Fitting an antibody to a charged face of dihydroneopterin aldolase

This site on 7,8-dihydroneopterin aldolase, from a Flavobacteriales bacterium, mixes acidic and basic side chains with leucine, valine and methionine. A binder has to cover the greasy patches without stranding the charges beside them, which give up water as the surfaces meet.

The target sequence: MNSIHINGIKGYGYHGCMEEESLIGQLYVVDVILRTDFTEAARTDDLKKTVDYVEVNRVVQEQLRKRSKLIETVTLRIAEDLMKLEGVEGVEVKVCKPSPPINGDVEAVCTTVTL

The starting antibody Fv: VH: EVQLQESGPSLVKPSQTLSLTCSVTGDSDNIYARSWIRKFPGNKLEYMGYIFRRGRTNYHPSLKSRISITRDTSKNQYYLQLNSVTTEDTATYYCARPPLEYWGQGTSVTVSS VL: DIVLTQSPATLSVTPGDSVSLSCRASQSVGKRLHWYQQKSHESPRLLIKYISLLESGIPSRFSGSGSGTDFTLSINSVETEDFGMYFCQQDSSKSSTFGGGTKLEIK

The predicted pose of the binder on its target:
Amino acid sequence: MNSIHINGIKGYGYHGCMEEESLIGQLYVVDVILRTDFTEAARTDDLKKTVDYVEVNRVVQEQLRKRSKLIETVTLRIAEDLMKLEGVEGVEVKVCKPSPPINGDVEAVCTTVTL
Amino acid sequence: EVQLQESGPSLVKPSQTLSLTCSVTGDSDNIYARSWIRKFPGNKLEYMGYIFRRGRTNYHPSLKSRISITRDTSKNQYYLQLNSVTTEDTATYYCARPPLEYWGQGTSVTVSS
Amino acid sequence: DIVLTQSPATLSVTPGDSVSLSCRASQSVGKRLHWYQQKSHESPRLLIKYISLLESGIPSRFSGSGSGTDFTLSINSVETEDFGMYFCQQDSSKSSTFGGGTKLEIK
């Protein structure tokens, strides 16, 4: 099974339980791994036979705009929607929340969903 | 809010073409495929095929020579054509949206002389 | 074609019983295994997607488990509205398939 990696998708979102998070928002980073069979696309050099990366970004951005209290929720929603795309057999989605409201020097809290 | 509704004839003669329409409301055309499923007498389900937004189709191998699924995004409709029907094609036909979270009510089609 | 074999074909139970329905695939389907309920004169209803993810609005007495080729739908404390047909479905291959179904009926 082949894979396509789309790393560092950045989108603005308002996720979290804190009131400030719902008002100010922040830049979230999403990494996507798509399990797919792109053998025919590669052999024929035909972009219509592989996953449409524009649709991947649109799914990610659309889901990031839907506020949730938990980043686990947005991560699952992204994964479920990506599974609906043409050519996608499986996904791994990682959503990172930078500057989490935790004591200590923590760069981000990330959640991963694999389907 | 998403609603799918099948329409078409309830009786078709053998060797003719079965043509069905699925009308969709409450769902802007986007990333979702559109599919046709049928249920035979005896409660056996068959996934007939689907069509993606870009027009690519995928069909059940046993139907590949006689099935066609097409769509008209301006009308929010998609269509099933099944050529050269026999009495074995008698079934309830459903349109659905993958991953099959939304189904139409189904339409009963009898193939009989 | 990936063949899905459901067992038993019929399961007779009394309300309040807990049951497990089996679905076995002829080859691995990864996580792309889904469960549906169909009652008489109704359209199928999605219960569980991707092995174990409960669809919105489905009671928590329903659960799914399994991996690879061997999958189970569990109903904890069957209620009278649960009687009907249950189907598994895979969409891991280019051609999606359904299992033959299990009829859950009152004893």
């Amino acid at each position: 099974m082949n894979s396509i990696h789309i790393n560092g998708i950045k989108g603005y979102g308002y996720h979290g339980c804190m009131e400030e998070e719902s008002l100010i928002g922040q830049l979230y980073v999403v990494d996507v791994i798509l399990r797919t069979d792109f053998t025919e696309a590669a052999r024929t050099d035909d972009l219509k036979k592989t996953v449409d990366y524009v649709e991947v970004n649109r799914v990610v951005q659309e889901q990031l705009r839907k506020r949730s209290k938990l980043i686990e929720t947005v991560t699952l929603r992204i994964a479920e929607d990506l599974m609906k795309l043409e050519g996608v057999e499986g996904v791994e989605v990682k959503v990172c929340k930078p500057s989490p409201p935790i004591n200590g020097d923590v760069e981000a809290v990330c959640t991963t969903v694999t389907l | 809010e998403v609603q799918l509704q099948e329409s078409g004839p309830s009786l078709v003669k053998p060797s003719q073409t079965l043509s069905l329409t699925c009308s969709v409301t409450g769902d802007s055309d986007n990333i979702y495929a559109r599919s046709w499923i049928r249920k035979f007498p005896g409660n056996k389900l068959e996934y007939m095929g689907y069509i993606f937004r870009r027009g690519r189709t995928n069909y059940h191998p046993s139907l590949k020579s006689r099935i066609s699924i097409t769509r008209d995004t301006s009308k929010n409709q998609y269509y099933l054509q099944l050529n050269s029907v026999t009495t074995e094609d008698t079934a309830t036909y459903y349109c659905a949206r993958p991953p099959l979270e939304y189904w139409g009510q189904g339409t009963s089609v009898t193939v009989s002389s | 074609d990936i063949v899905l074999t459901q067992s038993p074909a019929t399961l007779s139970v009394t309300p309040g019983d807990s049951v497990s329905l089996s679905c076995r695939a002829s080859q691995s389907v990864g996580k792309r295994l889904h469960w549906y309920q169909q009652k008489s004169h109704e359209s199928p209803r999605l219960l569980i997607k991707y092995i174990s993810l409960l669809e919105s609005g489905i009671p928590s007495r329903f659960s799914g488990s399994g991996s690879g080729t061997d999958f189970t739908l569990s109903i904890n404390s069957v209620e009278t509205e649960d009687f009907g047909m249950y189907f598994c479905q895979q969409d891991s291959s280019k051609s999606s398939t359904f299992g033959g179904g299990t009829k859950l009926e009152i004893k």

Residues are numbered sequentially along each chain, with no antibody numbering scheme. Every structure and every change in binding here is a computer prediction, not a measurement. Each design mutates the baseline, meaning the best design so far.

1. Heavy-chain Glu101 forms a salt bridge with target Lys84, while light-chain Leu53 grazes target Leu76, Glu80 and Leu115. Is heavy-chain E101Y with light-chain L53K a gain, a loss or a wash? A large predicted loss, with no reliable pose. Taking away Lys84's acidic partner is a plausible cause, though the lysine may contribute.

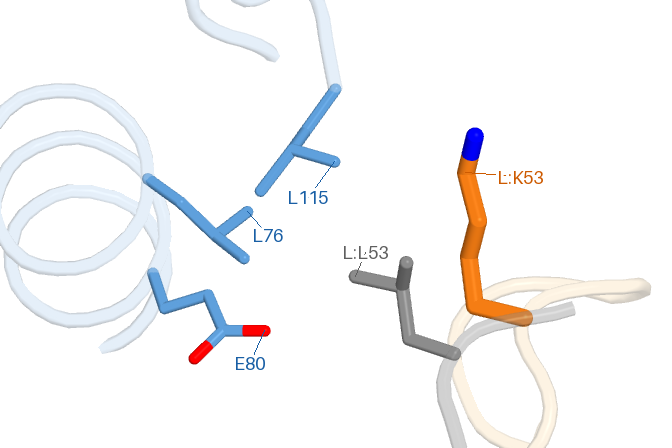
Light-chain L53K near target Leu76, Glu80 and Leu115, with the old side chain gray, the new one orange and target residues blue. Dashes in these pictures mark polar contacts in a single prediction; the text counts only contacts that most of the models share.

2. Light-chain Lys31 hydrogen-bonds to the target's Thr114 backbone and rests on Leu115; light-chain Tyr50 lies against target Met83 and Leu115. Do K31M and Y50R impair binding? Yes, severely, the model predicts, and it cannot place the antibody with confidence. Methionine cannot make lysine's hydrogen bond, and arginine probably suits the greasy patch poorly.

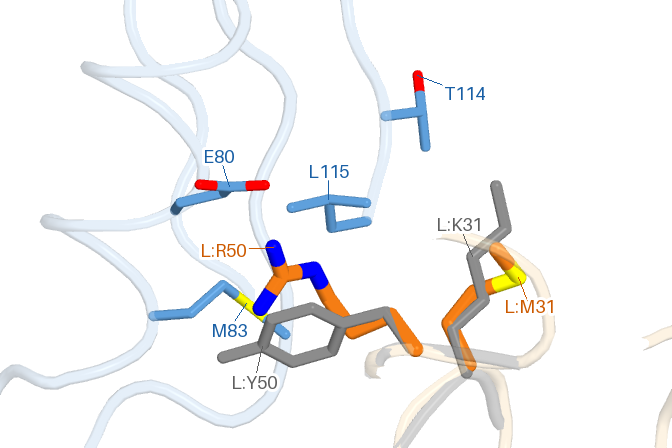
Light-chain Y50R and K31M laid onto the earlier design's pose, with target Glu80, Met83, Thr114 and Leu115.

3. Heavy-chain Tyr32 and Pro99 touch target Lys84, and heavy-chain Phe52 touches Glu86. Would Y32F, F52Y and P99I make a stronger or a weaker candidate? Stronger, by prediction, and this becomes the baseline. Tyr52 and Ile99 keep the old contacts, while Phe32 reaches target Val59, Asp81 and Leu85 as well as Lys84. Shedding the hydroxyl may let the ring settle deeper, but the mutations share the credit.

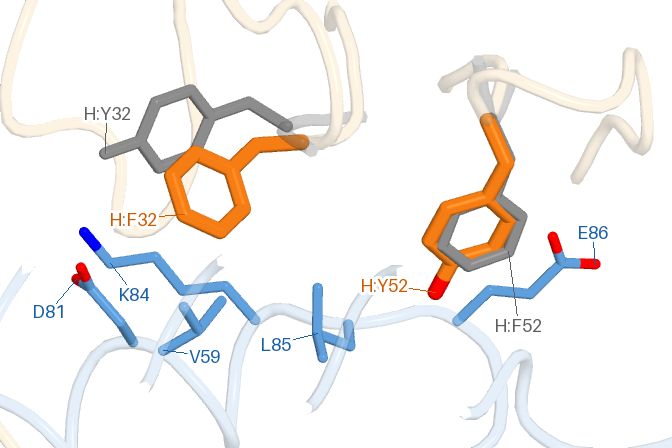
Heavy-chain Y32F and F52Y with target Val59, Asp81, Lys84, Leu85 and Glu86.

4. Heavy-chain Arg56 pairs with target Glu86, and heavy-chain Ile99 leans on Lys84. Where do R56Y and I99K leave predicted binding? Far lower, without a dependable pose. Erasing a salt bridge and setting one lysine beside another could each be costly.

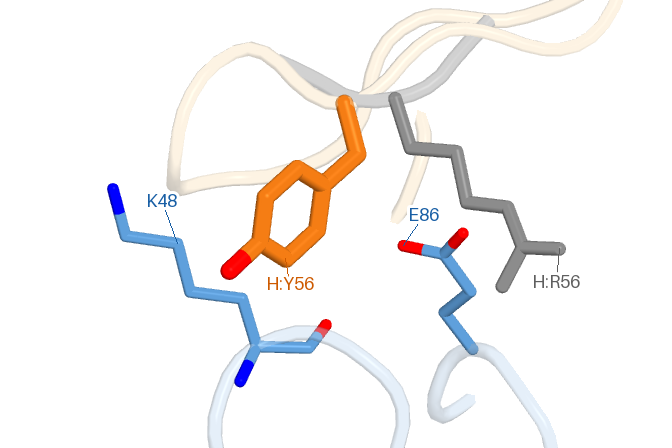
Heavy-chain R56Y with target Lys48 and Glu86.

5. Heavy-chain Phe32 sits among target Val59, Asp81, Lys84 and Leu85, with heavy-chain Tyr52 against Glu86. Do F32Y and Y52H hurt? Yes, predicted binding drops sharply and the pose becomes uncertain. The restored hydroxyl may pack less well, and histidine offers a smaller, more polar ring.

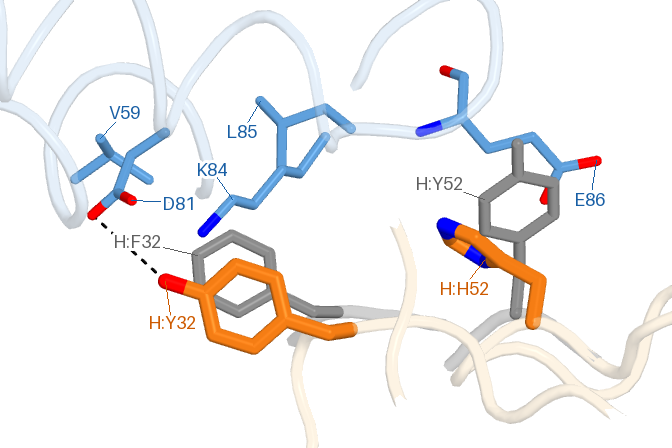
Heavy-chain F32Y and Y52H with target Val59, Asp81, Lys84, Leu85 and Glu86.

6. Heavy-chain Asp29 touches target Arg58 near the like-charged Glu62, heavy-chain Tyr52 meets Glu86, and light-chain Leu53 brushes Leu76, Glu80 and Leu115. Is a design with heavy-chain D29N and Y52E plus light-chain L53I stronger or weaker? Much weaker in the model, which finds no convincing pose. Repulsion between the new glutamate and Glu86 is the natural suspect, though it is not tested alone.

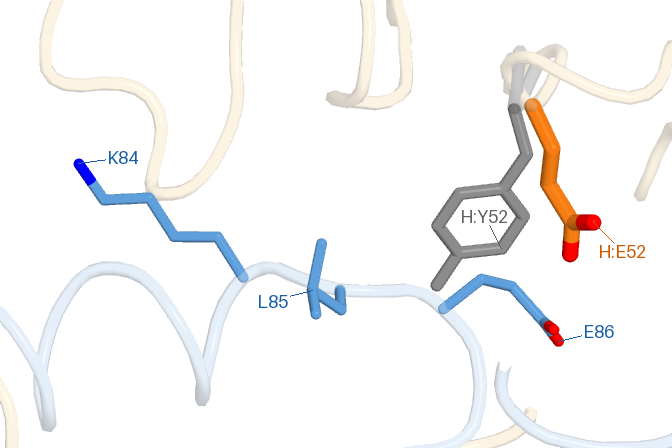
Heavy-chain Y52E with target Lys84, Leu85 and Glu86.

7. Light-chain Lys31 bonds to the target's Thr114 backbone, and light-chain Leu53 only skims the surface. Gain, loss or wash for K31L with L53Y? A predicted loss. Both new residues pack against target Leu115, and Tyr53 also against Leu76, but the hydrogen bond is gone. The added packing apparently does not make up for it.

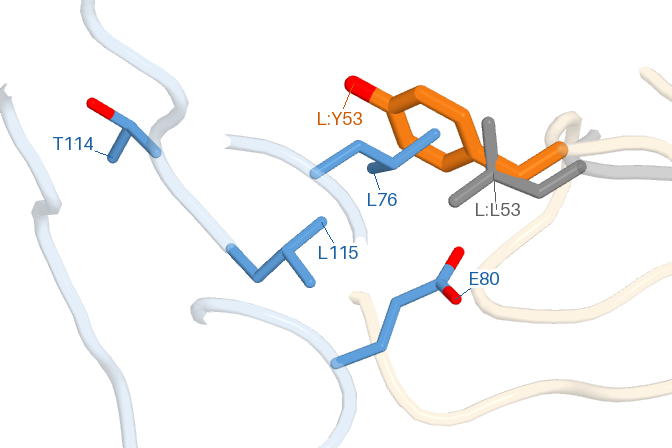
Light-chain L53Y with target Leu76, Glu80, Thr114 and Leu115.

8. Heavy-chain Arg53 forms salt bridges with target Asp52 and Glu55; light-chain Asp91 has no lasting target contact. Does heavy-chain R53S with light-chain D91E impair binding? No, predicted binding is about the same, and the baseline stays. Ser53 hydrogen-bonds to Glu55, while Glu91 remains out of contact. These salt bridges seem replaceable, perhaps because water competes for them.

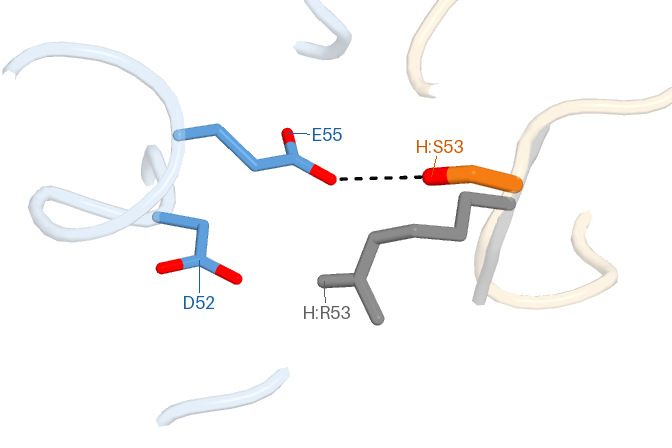
Heavy-chain R53S with target Asp52 and Glu55.

9. On the heavy chain, Ile31 contacts target Glu55, Arg58 and Leu85, Arg53 pairs with Asp52 and Glu55, and Arg56 with Glu86. Would I31F, R53N and R56K strengthen or weaken the candidate? Weaken it, the prediction says. Lys56 keeps its salt bridge, but Asn53 hardly reaches Glu55, and Phe31 trades Leu85 for Val59 and Glu62. Either the bulkier ring or the loosened hold on Glu55 could be responsible.

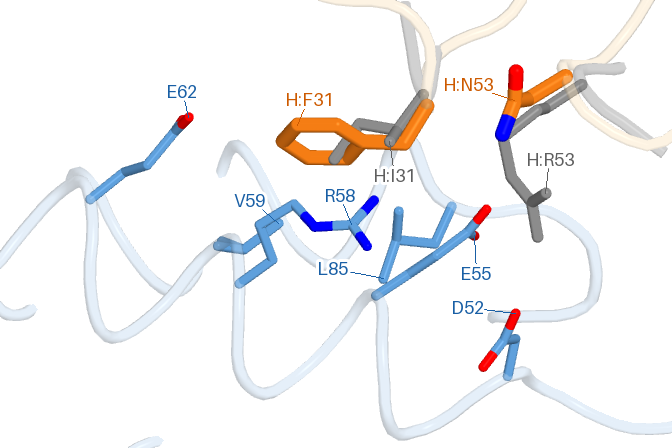
Heavy-chain I31F and R53N with target Asp52, Glu55, Arg58, Val59, Glu62 and Leu85.

10. Light-chain Arg32 hydrogen-bonds to the target backbone at Met83, Val88 and Glu89, and heavy-chain Arg53 pairs with Asp52 and Glu55. What comes of heavy-chain R53N with light-chain R32N? A predicted loss. Asn53 hydrogen-bonds to Glu55, much as the tolerated serine does, whereas Asn32 only brushes Met83 and Glu89. That points to Arg32, whose long reach and forked tip suit a cluster of backbone carbonyls.

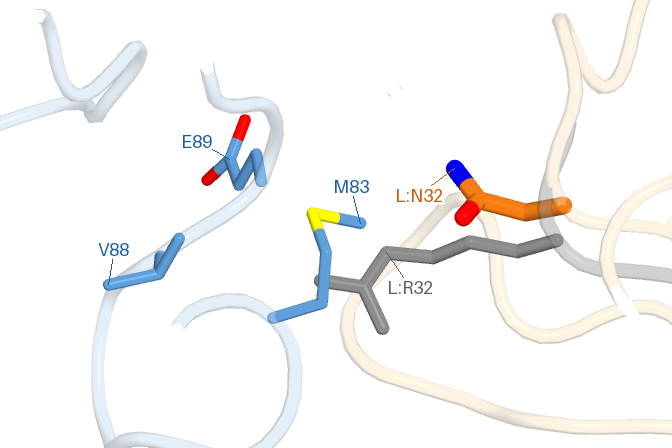
Light-chain R32N with target Met83, Val88 and Glu89.

11. Heavy-chain Arg54 and Arg56 both pair with target Glu86, and Arg54 also bonds to the Thr50 backbone. Do R54S and R56I set binding back? Yes, according to the model. Ser54 hydrogen-bonds to Glu86 and Ile56 rests against it, but their salt bridges and the Thr50 bond vanish, as does heavy-chain Arg53's bridge to Asp52. Neutral contacts seem a poor substitute for positive charge here.

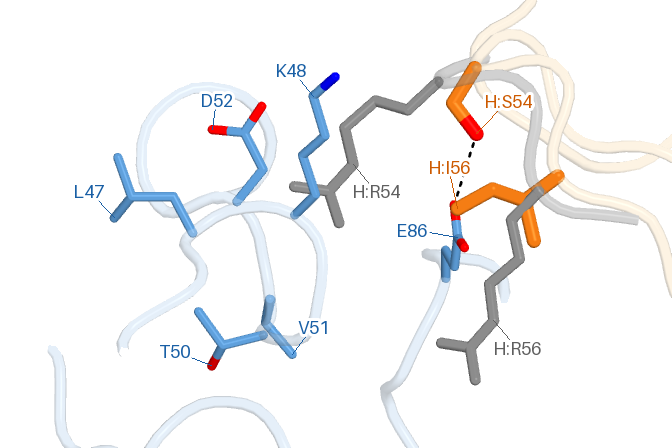
Heavy-chain R54S and R56I with target Leu47, Lys48, Thr50, Val51, Asp52 and Glu86.

12. Heavy-chain Ile31 lies against target Glu55, Arg58 and Leu85, and heavy-chain Tyr52 against Glu86. Is the I31L and Y52R design stronger or weaker? Far weaker by prediction, with no trustworthy pose. Arginine might look ideal for Glu86, but it probably crowds the arginines already there and sacrifices ring packing. Leucine's different branching may matter too.

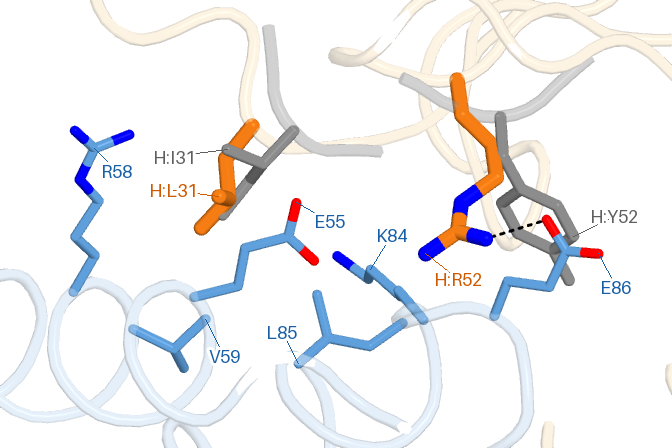
Heavy-chain I31L and Y52R with target Glu55, Arg58, Val59, Lys84, Leu85 and Glu86.

13. Heavy-chain Tyr52 touches target Glu86, and light-chain Tyr50 covers Met83 and Leu115. Gain, loss or wash for heavy-chain Y52W with light-chain Y50F? A predicted gain, and the new baseline. Trp52 spreads across Lys84, Leu85 and Glu86, Phe50 adds Glu80, and light-chain Leu53 settles onto Leu115. Broader nonpolar packing is the likely reason, with neither mutation isolated.

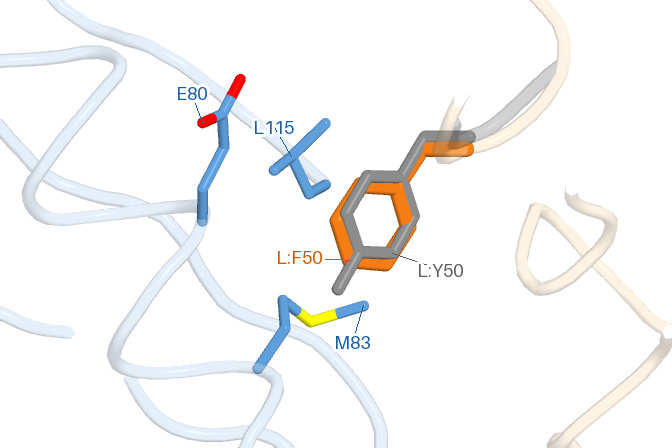
Light-chain Y50F with target Glu80, Met83 and Leu115.

14. Heavy-chain Asn30 makes no steady contact, while heavy-chain Glu101 pairs with target Lys84. Do N30D and E101D impair binding? Yes, heavily, in the prediction. Asp101 keeps the salt bridge and Asp30 stays out of contact, but heavy-chain Arg54 leaves Thr50 and Glu86 for target Asp52. The added negative charge may disturb the neighboring arginines indirectly.

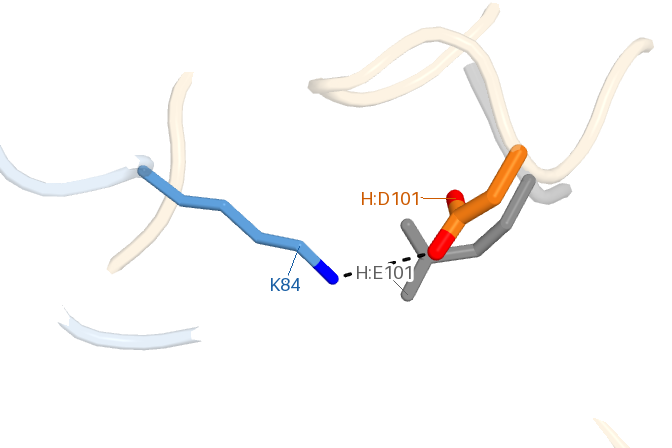
Heavy-chain E101D with target Lys84.

15. Heavy-chain Arg56 pairs with target Glu86, and heavy-chain Ile99 packs against Lys84. Would R56Y with I99T be stronger or weaker? Much weaker, the model suggests. Tyr56 turns to target Lys48 and bonds to its backbone, Thr99 scarcely touches Lys84, and heavy-chain Arg54 also lets go of Glu86. A new hydrogen bond from heavy-chain Trp52 to Glu86 apparently cannot replace the lost charge pairing.

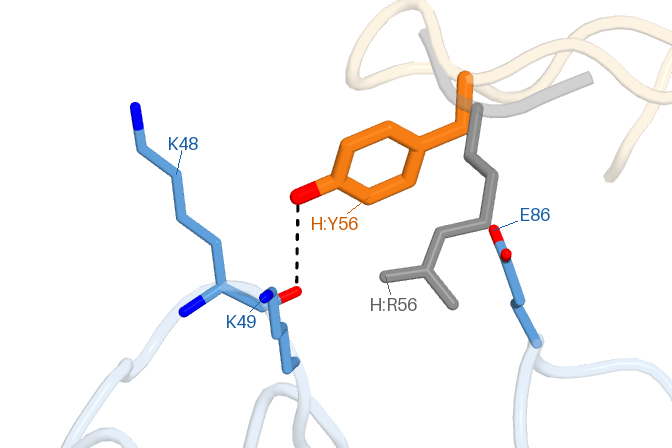
Heavy-chain R56Y with target Lys48, Lys49 and Glu86.

16. Light-chain Lys49, a framework residue, pairs with target Glu80, as heavy-chain Arg56 does with Glu86. How does heavy-chain R56Y fare with light-chain K49R? It is a large predicted loss, with no settled pose. K49R preserves the charge, so suspicion falls on R56Y, which does badly with every partner tried.

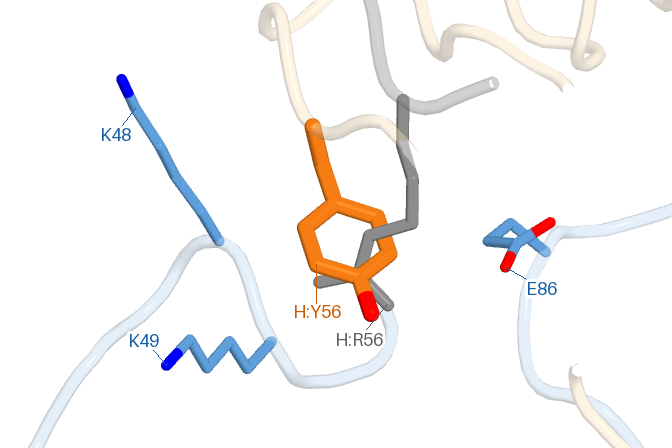
Heavy-chain R56Y with target Lys48, Lys49 and Glu86.

17. Heavy-chain Tyr50 has no steady target contact, and heavy-chain Glu101 pairs with target Lys84. Do Y50M and E101D harm binding? No, predicted binding is essentially intact, and the baseline is kept. Met50 makes no contact and Asp101 holds the salt bridge, though light-chain Leu53 slips off Leu115. The shorter acid seems acceptable, making N30D the likelier culprit in design 14.

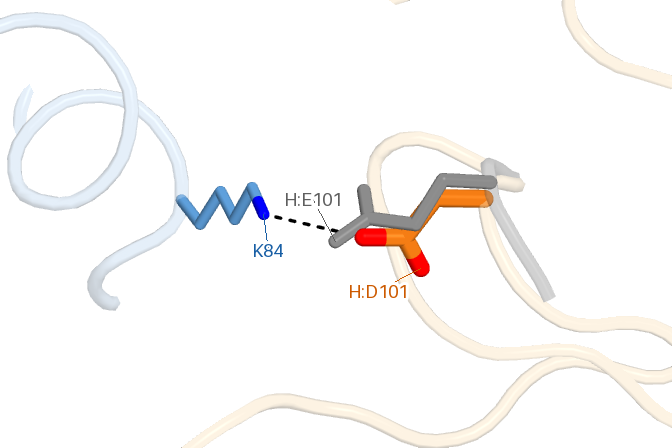
Heavy-chain E101D with target Lys84.

18. Heavy-chain Pro98 just grazes target Lys84, and heavy-chain Tyr50 stays clear of the target. Would Y50M with P98G be a stronger or a weaker candidate? Stronger, by prediction, and both are kept. Neither new residue steadily touches the target, and light-chain Phe50 loses its contact with Leu115, so the contacts do not explain the gain. Glycine may let the loop relax.

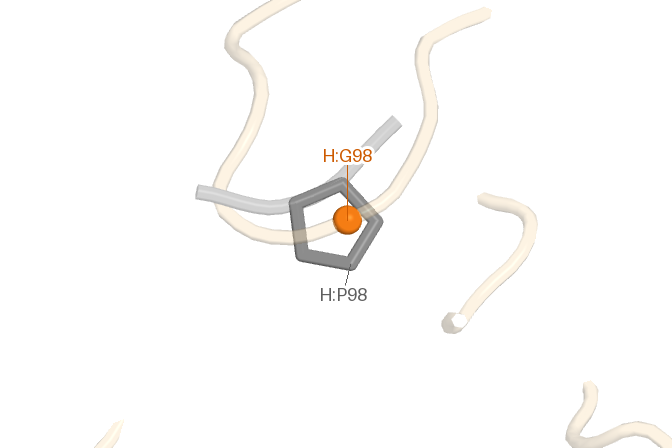
Heavy-chain P98G, with no target residue close enough to draw.

Design 18 is the best overall, with a confidently modelled interface and far better predicted binding than the start. It carries heavy-chain Y32F, Y50M, F52W, P98G and P99I, plus light-chain Y50F.

Its sequence: VH: EVQLQESGPSLVKPSQTLSLTCSVTGDSDNIFARSWIRKFPGNKLEYMGMIWRRGRTNYHPSLKSRISITRDTSKNQYYLQLNSVTTEDTATYYCARGILEYWGQGTSVTVSS VL: DIVLTQSPATLSVTPGDSVSLSCRASQSVGKRLHWYQQKSHESPRLLIKFISLLESGIPSRFSGSGSGTDFTLSINSVETEDFGMYFCQQDSSKSSTFGGGTKLEIK

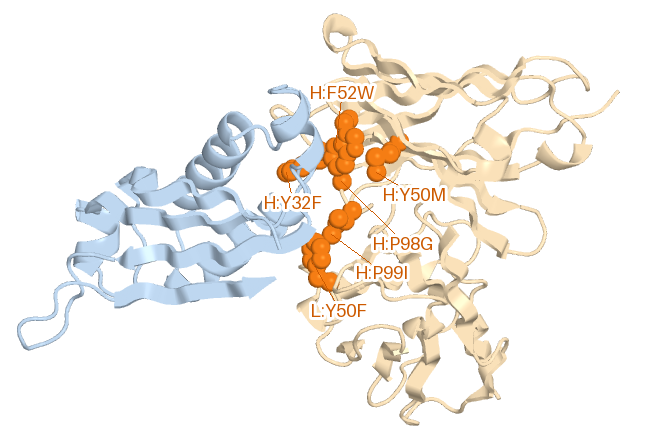
The final complex, with the target pale blue, the binder pale orange and side chains that differ from the start as orange spheres.

For this target, the predictions favor nonpolar packing along the stretch from Met83 to Glu86: phenylalanine at heavy-chain 32 and light-chain 50, tryptophan at heavy-chain 52, and isoleucine at heavy-chain 31 and 99. Around that core, they favor positive charge at heavy-chain 54 and 56 for target Glu86, and an acid at heavy-chain 101 for Lys84. Light-chain Arg32 and Lys31 supply hydrogen bonds to the target backbone, and light-chain Lys49 pairs with Glu80. Heavy-chain 53 looks more forgiving, and glycine at heavy-chain 98 with methionine at 50 is favored without direct contact.

The predictions argue against charged residues or histidine at heavy-chain 52, tyrosine at heavy-chain 56, an extra acid at heavy-chain 30, and giving up the light chain's backbone hydrogen bonds. Because the mutations are tested in groups, each of these preferences is an inference.